# Nanobody swaps against a Sphingomonadaceae response regulator

The target is a response regulator from Sphingomonadaceae, possibly one domain of the full protein.

Target sequence: MGRSLVGQYILIVEDEYFIAADLARALEAEGATILGPFCDLVLAMKAARENHIDLALLDVNLNGEHCYSVAELLEDRAVPFLFLTGYDRATLPERFRSVPRLTKPFSTGAVLREIGQLVVD

Starting nanobody, numbered sequentially along the chain: EVQLQESGGGLVQAGGSLRLSCAASGSVSGIFIMGWYRQAPGKQREVVAVIFSYGNTKYVDSVKGRFTISRDNAKNTVYLQMNSLKPEDTAVYYCNVKKILRGSEDEWGKGTLVTVSS

The two are predicted to dock like this:
Amino acid sequence: MGRSLVGQYILIVEDEYFIAADLARALEAEGATILGPFCDLVLAMKAARENHIDLALLDVNLNGEHCYSVAELLEDRAVPFLFLTGYDRATLPERFRSVPRLTKPFSTGAVLREIGQLVVD
Amino acid sequence: EVQLQESGGGLVQAGGSLRLSCAASGSVSGIFIMGWYRQAPGKQREVVAVIFSYGNTKYVDSVKGRFTISRDNAKNTVYLQMNSLKPEDTAVYYCNVKKILRGSEDEWGKGTLVTVSS
Repeated sequence: MGRSLVGQYILIVEDEYFIAADLARALEAEGATILGPFCDLVLAMKAARENHIDLALLDVNLNGEHCYSVAELLEDRAVPFLFLTGYDRATLPERFRSVPRLTKPFSTGAVLREIGQLVVD
Repeated sequence: EVQLQESGGGLVQAGGSLRLSCAASGSVSGIFIMGWYRQAPGKQREVVAVIFSYGNTKYVDSVKGRFTISRDNAKNTVYLQMNSLKPEDTAVYYCNVKKILRGSEDEWGKGTLVTVSS
């Protein structure tokens, strides 16, 4: 069992229950402490403002809204983040176009490798 | 482990310019954010500028328009061009990197002193 995320706080912003639970479970198995998962933009913004965060995973579409205000806040706090996308590979605004994306659904046993492979370039 | 080597600090007159450099070596895979922080005597360390792997930048308000952060990904090096320097910019400047998946604490350089005289 991997423990490479012990001591790390990971914010998850995702409105799809099973996806959020699978992601949280995979990261917790690696020792992470999960903030959320949050399905509400207001609560996600509050959590992003008020907590220590080592990494944030942000769904591009959250209940018909975009998570870009959370991303901007995380940039202001110099917190690493990446976007979660579905199969349709949603179009991102120019300022976030090259931000790493993790494609749903997630492989429970390989999620750390998948995330690590996204920061290439 | 990431090793950070800062350079470019020194003494400069108000209105002058300096360029800081910070080269990262060692375990440089996965560096997501590179940045510059500064600490004046008796004050808390504050962010000056950060640059993300995707190119976005953020600056503290007091340096906007005067300082420019940039990075050379091939060299794993971040730069801070400091123009129109003021005495209040006097501080030890620290390089910092943050990786998307940390195996350890945030990596910091040893710092380089910038002194701006009137």

All structures and effects on binding here are computed from a model's view of the interface, and none is measured.

## Trial 1: I to T at position 33, F to P at position 52, R to Y at position 102

Together these swaps leave predicted affinity far lower than in the starting design. The binder's I33 in CDR1 rests on target A78, V79 and P80, its F52 in CDR2 lies against target E75, and the backbone of its R102 in CDR3 hydrogen-bonds to target Q8. The variant cannot be placed reliably, and with all three loops changed, no single swap can be blamed.

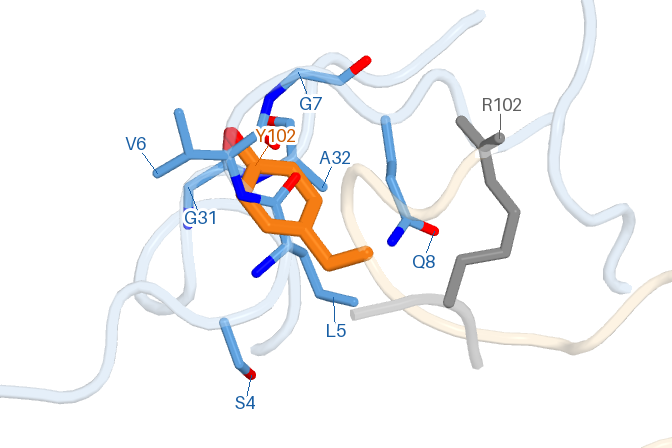
R to Y at position 102 is overlaid on the earlier pose, with the old side chain gray, the new one orange and target residues, including L5, V6 and Q8, blue. Throughout, dashed lines are the polar contacts of just the one model drawn; the description keeps to bonds found in a majority of the models.

## Trial 2: F to Q at position 32

This swap is predicted to improve binding, and the variant becomes the running best. The binder's F32 sits against target P80 and P100. Q32 gives up P100 but keeps P80 and adds a hydrogen bond to the backbone of target F81. A phenyl ring has no polar group to offer a backbone, so the glutamine amide plausibly accounts for the gain.

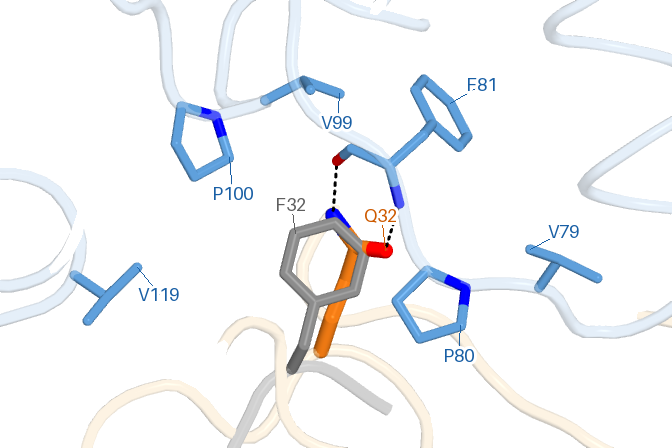
F to Q at position 32 is shown with target P80, F81 and P100.

## Trial 3: F to Y at position 52, L to V at position 101

The pair badly underperforms the running best in silico. The binder's F52 touches target E75, and its L101 makes a hydrophobic contact with target I115. Tyrosine adds a hydroxyl, while valine shortens the side chain and branches it next to the backbone. Both look mild, yet the model finds no dependable pose, and either could be responsible.

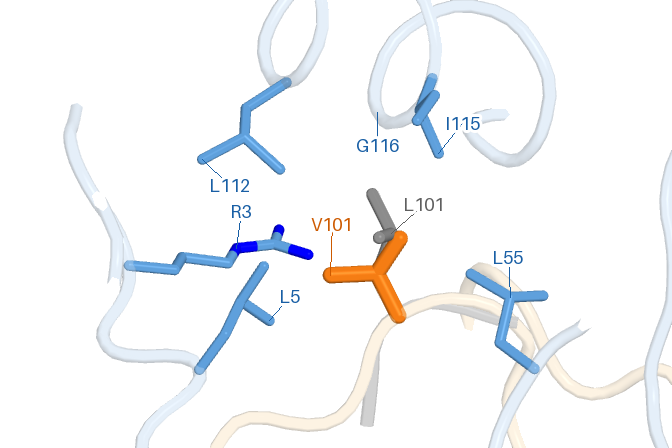
L to V at position 101 is shown with target L112, I115 and G116.

## Trial 4: G to M at position 30, R to Q at position 102, S to T at position 104

With these swaps the nanobody is much less likely to bind, by the model. In the running best, the binder's R102 forms a salt bridge with target D54, which neutral glutamine cannot do. The binder's G30 only grazes target V119, as its S104 does target V6 and Q8. The variant's placement is uncertain, so lost charge and added bulk cannot be told apart.

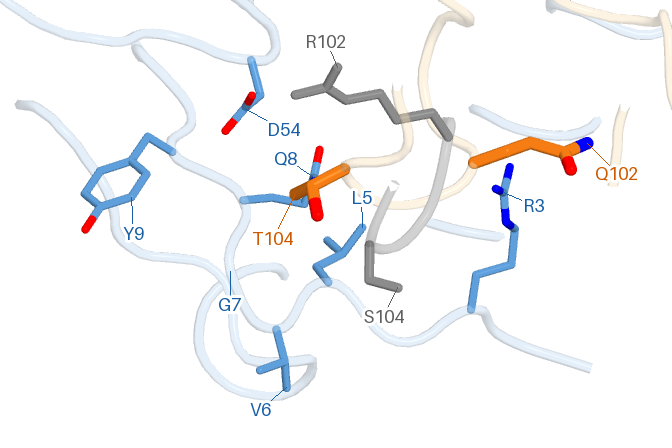
S to T at position 104 and R to Q at position 102 are overlaid on the earlier pose near target V6, Q8 and D54.

## Trial 5: F to K at position 52

Predicted affinity falls sharply with this swap. The binder's F52 lies against target E75, so a lysine might seem a natural partner for that acid, but no reliable complex emerges. The site probably values a flat, nonpolar ring more than a complementary charge. Glutamate has a hydrocarbon stem that a ring can rest on.

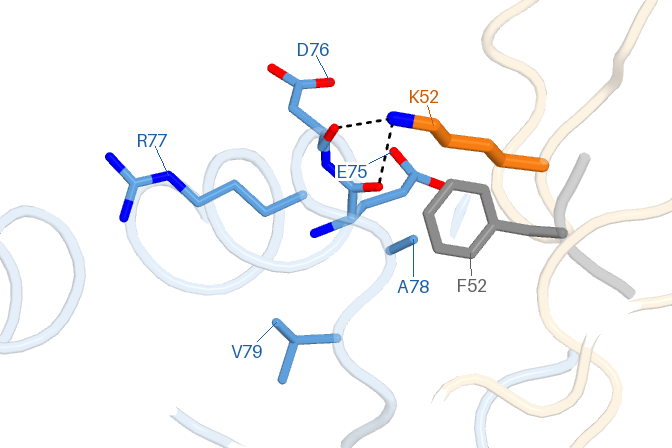
F to K at position 52 is shown with target E75, A78 and V79.

## Trial 6: G to I at position 30

This swap is predicted to impair binding severely. The binder's G30 hardly reaches target V119, and although isoleucine could in principle extend that contact, the variant has no trustworthy pose. So faint a contact does not explain the drop. CDR1 may need glycine's small size or backbone freedom here, which would also fit the methionine in trial 4.

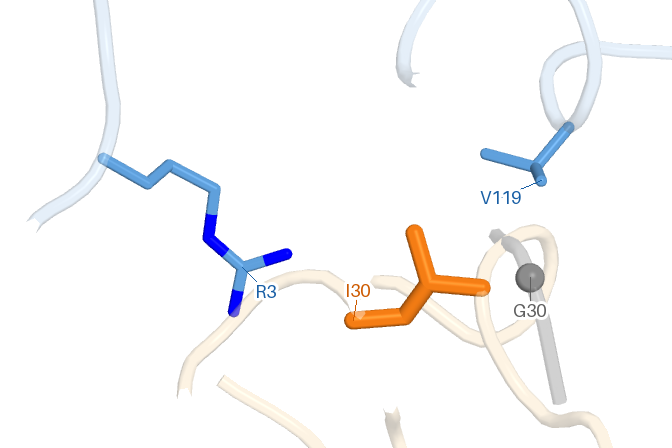
G to I at position 30 is overlaid on the earlier pose near target R3 and V119.

## Trial 7: Y to K at position 54, K to T at position 98

These swaps put the design far behind the running best in silico. The binder's Y54 hydrogen-bonds to target E75 and nestles against target F81, S98 and V99, while its K98 in CDR3 lies against target P80. Lysine lacks the broad ring of tyrosine, and threonine lacks the reach of lysine. The model cannot settle on a pose, and the two effects are not separable.

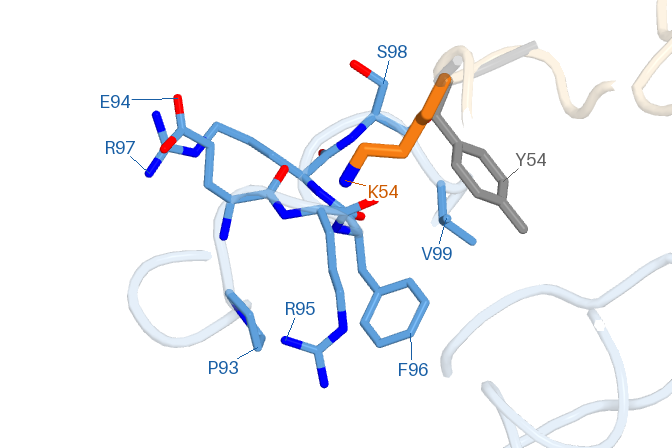
Y to K at position 54 is overlaid on the earlier pose near target R95, S98 and V99.

## Trial 8: K to N at position 58

By the model, this variant is far less likely to bind. The binder's K58 in CDR2 lies along target E75 and D76 and forms a salt bridge with D76. Asparagine is shorter and uncharged, and the variant is not placed with any confidence. The lost charge is one candidate, but one replacement cannot distinguish a need for lysine from a poor fit of asparagine.

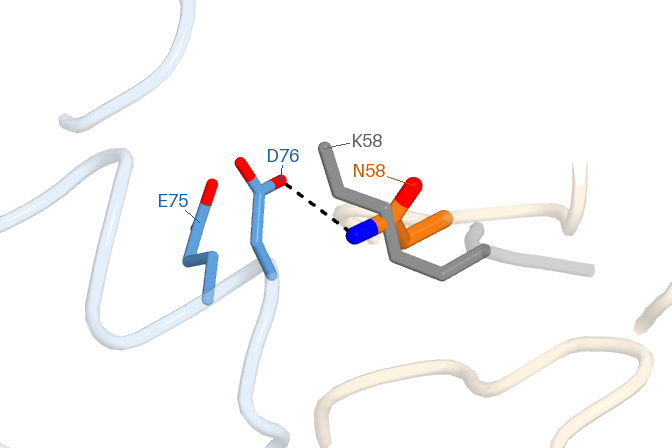
K to N at position 58 is shown with target E75 and D76.

## Trial 9: Y to E at position 54

Predicted affinity is much lower after this swap. The binder's Y54 both hydrogen-bonds to target E75 and covers the surface around target F81 and V99. Glutamate removes the ring and would put a negative charge beside another acid. No convincing pose remains, and since only this position changes, the result points to the tyrosine as an anchor.

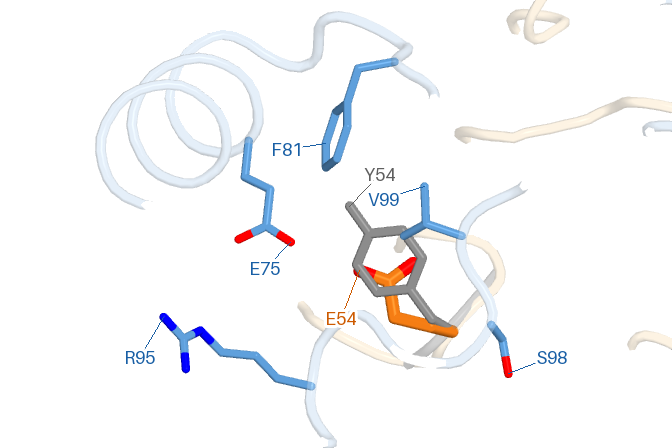
E replacing Y at position 54 is overlaid on the earlier pose near target E75, F81 and V99.

## Trial 10: S to I at position 29, Y to D at position 54

This pair also underperforms in silico by a wide margin. The binder's S29 only brushes target V119, whereas its Y54 is well engaged with target E75, F81, S98 and V99. The variant cannot be positioned reliably. Aspartate probably shares the drawbacks of glutamate, though the swap at position 29 may contribute.

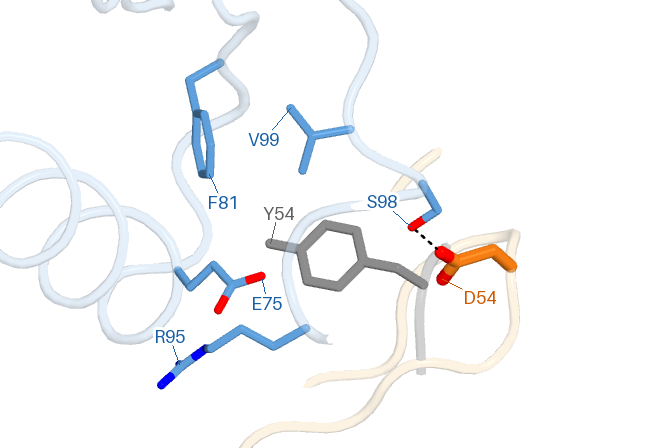
Y to D at position 54 is shown with target E75, F81 and V99.

## Trial 11: L to I at position 101

The swap is predicted to impair binding greatly. The binder's L101 leans on I115 in a target helix, and with isoleucine the pose becomes uncertain. The two side chains match in size and are both hydrophobic, so shape is the likely issue. Isoleucine branches next to the backbone, as does the valine in trial 3, which may disturb CDR3 or its fit against the helix.

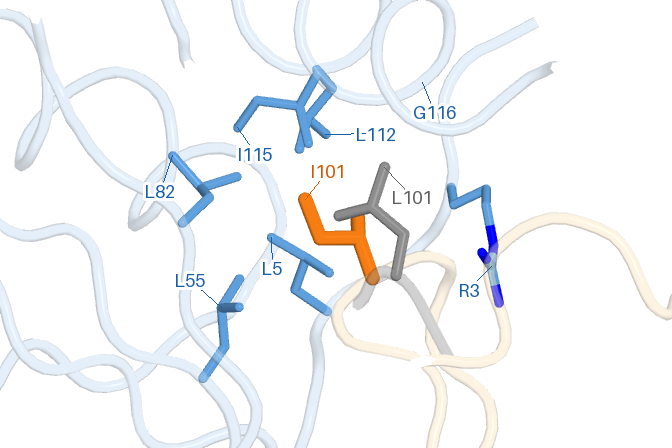
L to I at position 101 is overlaid on the earlier pose near target L112, I115 and G116.

## Trial 12: N to I at position 56, R to P at position 102

Predicted affinity is higher with these swaps, and both enter the running best. In CDR2, the binder's I56 still touches target E75 but lacks the hydrogen bond that N56 makes to it. In CDR3, P102 gives up arginine's salt bridge with target D54 and settles against target L5, L55, L112 and I115, with a backbone hydrogen bond to target R3. Nearby, the binder's L101 gains target V119 while its I100 loses target L55.

A rigid, nonpolar proline suits such a hydrophobic patch and may also steady the loop. That is a plausible source of the gain, but neither swap is tested alone.

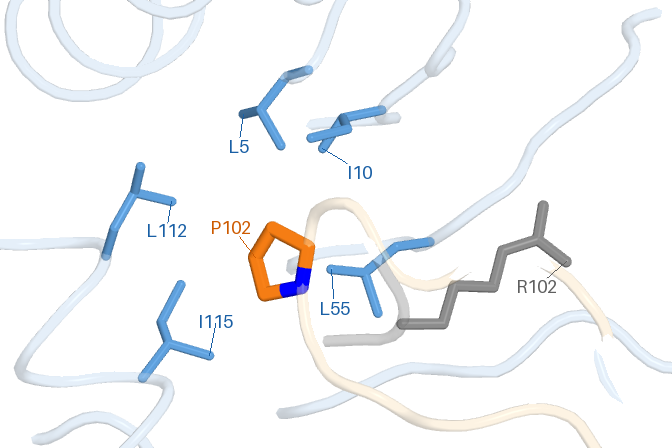
R to P at position 102 is shown near target L5, L55, L112 and I115, with the old binder overlaid on the new pose.

## Trial 13: Q to Y at position 32, I to N at position 56, K to G at position 58

This combination outperforms the running best in silico and replaces it. The binder's Y32 keeps the contact with target P80 and the hydrogen bond to the F81 backbone, and adds packing against target F81, P100 and V119. Tyrosine thus offers both a ring and a polar tip. The restored N56 hydrogen-bonds to target E75 and the backbone of target R95. G58 only skims target E75 and D76, so the lysine salt bridge is dispensable in this setting.

The binder's neighboring residues adjust. F52 gains target V79 and F81, and Y54 gains target S98 and loses its packing on E75 while keeping the hydrogen bond. I33 loses target V79, and L101 loses target V119. The credit belongs to the three swaps as a set.

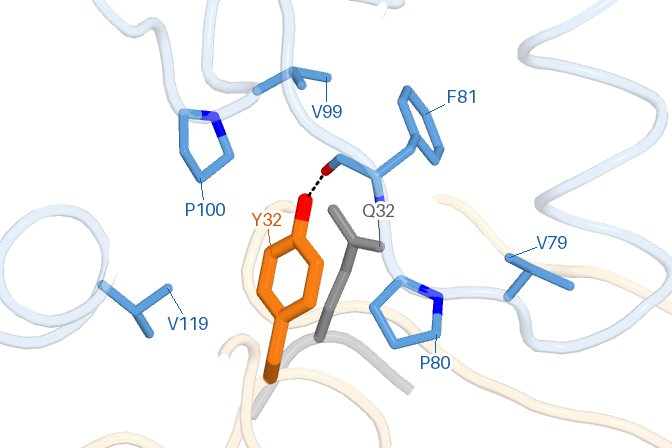
Q to Y at position 32 is shown with target P80, F81, P100 and V119.

## Trial 14: P to K at position 102

This variant is less likely to bind, by the model. In the running best, the binder's P102 sits against target L5, Q8 and L55, whereas K102 holds no lasting contact. The binder's I100 trades target P100 and I115 for L55 and P80, its L101 gains target L55, and its Y32 loses packing on target F81. This isolated swap suggests that proline both fills the patch and positions CDR3 in a way that flexible, charged lysine does not.

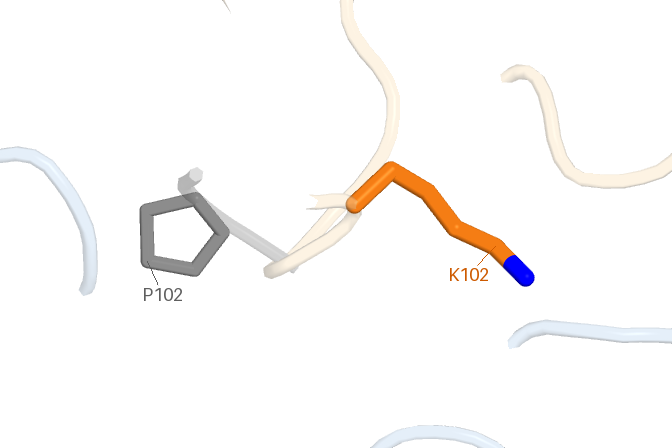
P to K at position 102 is shown with the old binder overlaid on the new pose and no target residue close enough to draw.

## Trial 15: Y to F at position 32, I to F at position 33, G to M at position 58

These swaps are predicted to impair binding heavily. At the binder's position 32, phenylalanine lacks the hydroxyl available to bond with the target F81 backbone. The other swaps add bulk where the binder's I33 meets target A78 and P80 and where its G58 skims target E75 and D76. No credible pose results. The starting design has a pose with F32, so the missing hydroxyl may not be the whole story.

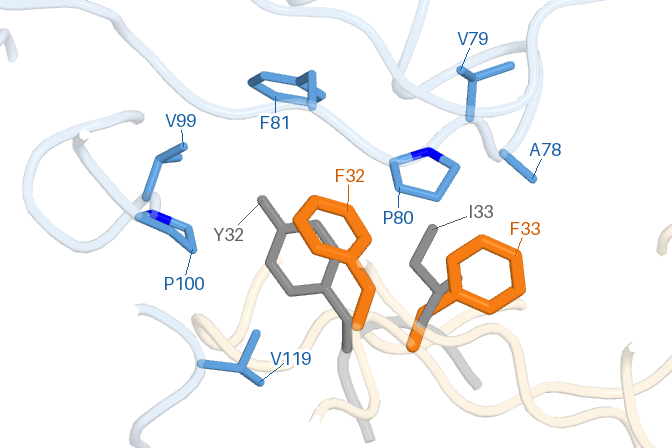
Y to F at position 32 and I to F at position 33 are shown with target A78, P80, F81 and P100.

## Trial 16: Y to V at position 32, P to Q at position 102, G to Q at position 103

Predicted affinity is far lower for this trio. The binder's V32 touches target P80, L118 and V119 but loses P100 and all contact with F81. Its Q102 only grazes target S4 and Q8, and Q103 loses even glycine's faint contact with them.

CDR2 changes too: the binder's F52 and Y54 both leave target F81, and Y54 loses its hydrogen bond to target E75. New contacts from F52 to target A78 and P80, and from the binder's S53 to the target L118 backbone, apparently do not compensate. The whole binder seems to shift, with no one swap identifiable as the cause.

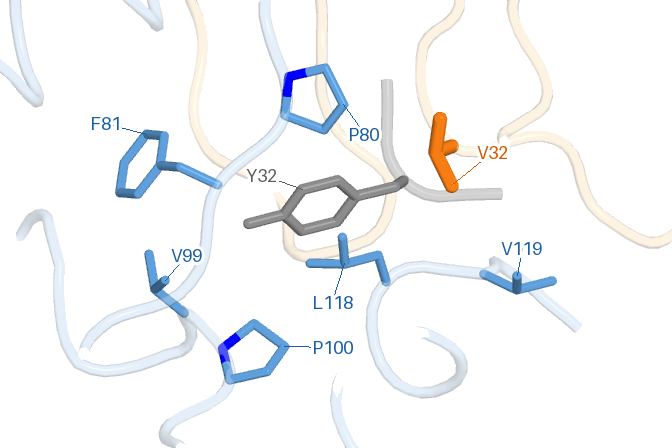
Y to V at position 32 is shown with target P80, F81, L118 and V119.

## Trial 17: G to N at position 58, P to Y at position 102

The pair falls well short of the running best in silico. Tyrosine puts a large ring where the binder's compact P102 meets target L5, Q8 and L55, and asparagine adds a side chain beside target E75 and D76. The model gives no reliable placement. Asparagine at position 58 also fares poorly in trial 8, so the tyrosine cannot be singled out.

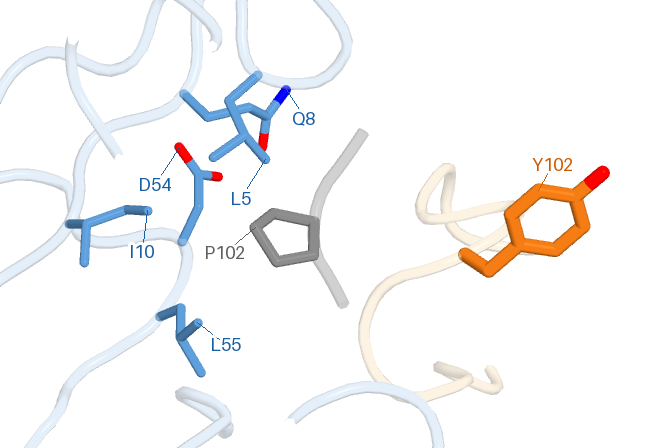
P to Y at position 102 is overlaid on the earlier pose near target L5, Q8 and L55.

## Trial 18: I to V at position 33, P to R at position 102, D to E at position 106

The model rates this variant much less likely to bind. The binder's shorter V33 loses target P80 and scarcely reaches A78. Its R102 finds no stable partner, so the earlier salt bridge does not return, and position 106 has no steady contact before or after.

The binder's Y32 loses packing on target F81 and V119, its F52 trades target F81 for A78, and its I100 gains target P80. Its D61 also comes close to target D76, pairing like charges. The loss of proline fits trial 14, but the other swaps may add to the damage.

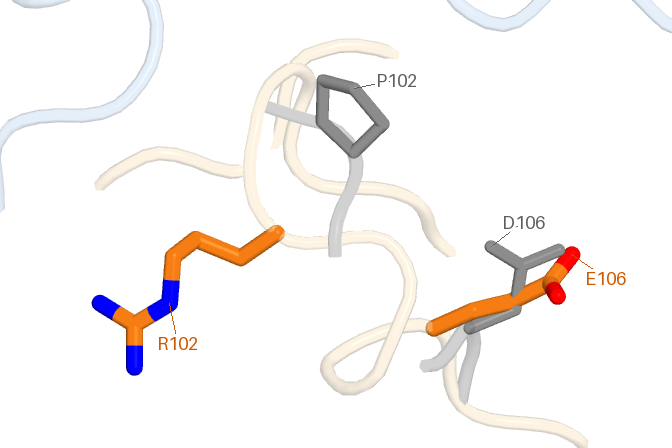
P to R at position 102 and D to E at position 106 are shown with the old binder overlaid on the new pose and no target residue close enough to draw.

## The overall best design

The design from trial 13 is the overall best, with a confidently modelled interface and much higher predicted affinity than the start. Its net swaps are F to Y at position 32, K to G at position 58 and R to P at position 102.

Final sequence: EVQLQESGGGLVQAGGSLRLSCAASGSVSGIYIMGWYRQAPGKQREVVAVIFSYGNTGYVDSVKGRFTISRDNAKNTVYLQMNSLKPEDTAVYYCNVKKILPGSEDEWGKGTLVTVSS

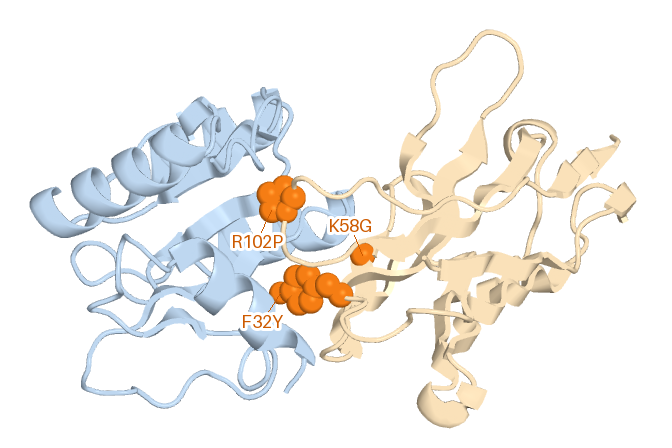
The final complex shows the target in pale blue and the binder in pale orange, with side chains that differ from the start as orange spheres.

## What this target wants from a binder

Around target P80, F81 and P100, the predictions favor a side chain at binder position 32 that can hydrogen-bond to the F81 backbone, with tyrosine adding broad packing. The binder's I33, V50 and K98 cover the neighboring target A78, and I33 and K98 also reach P80.

Around target E75, the predictions favor the binder's aromatic F52 and Y54, with hydrogen bonds from Y54 and N56. Charged replacements at positions 52 and 54 fare badly despite the acidic neighbor. Glycine is tolerated at position 58 in the final design, where target D76 is met by the binder's Y59 backbone and by a salt bridge from framework K64.

On the hydrophobic surface that includes target L5, L55, L82, L112, I115 and V119, the predictions favor nonpolar CDR3 residues of the right shape: I100, L101 and P102. They argue against branching next to the backbone at binder position 101, long charged side chains at 102, bulk at 30 and asparagine at 58. The lessons from single swaps are the firmest, and all remain predictions.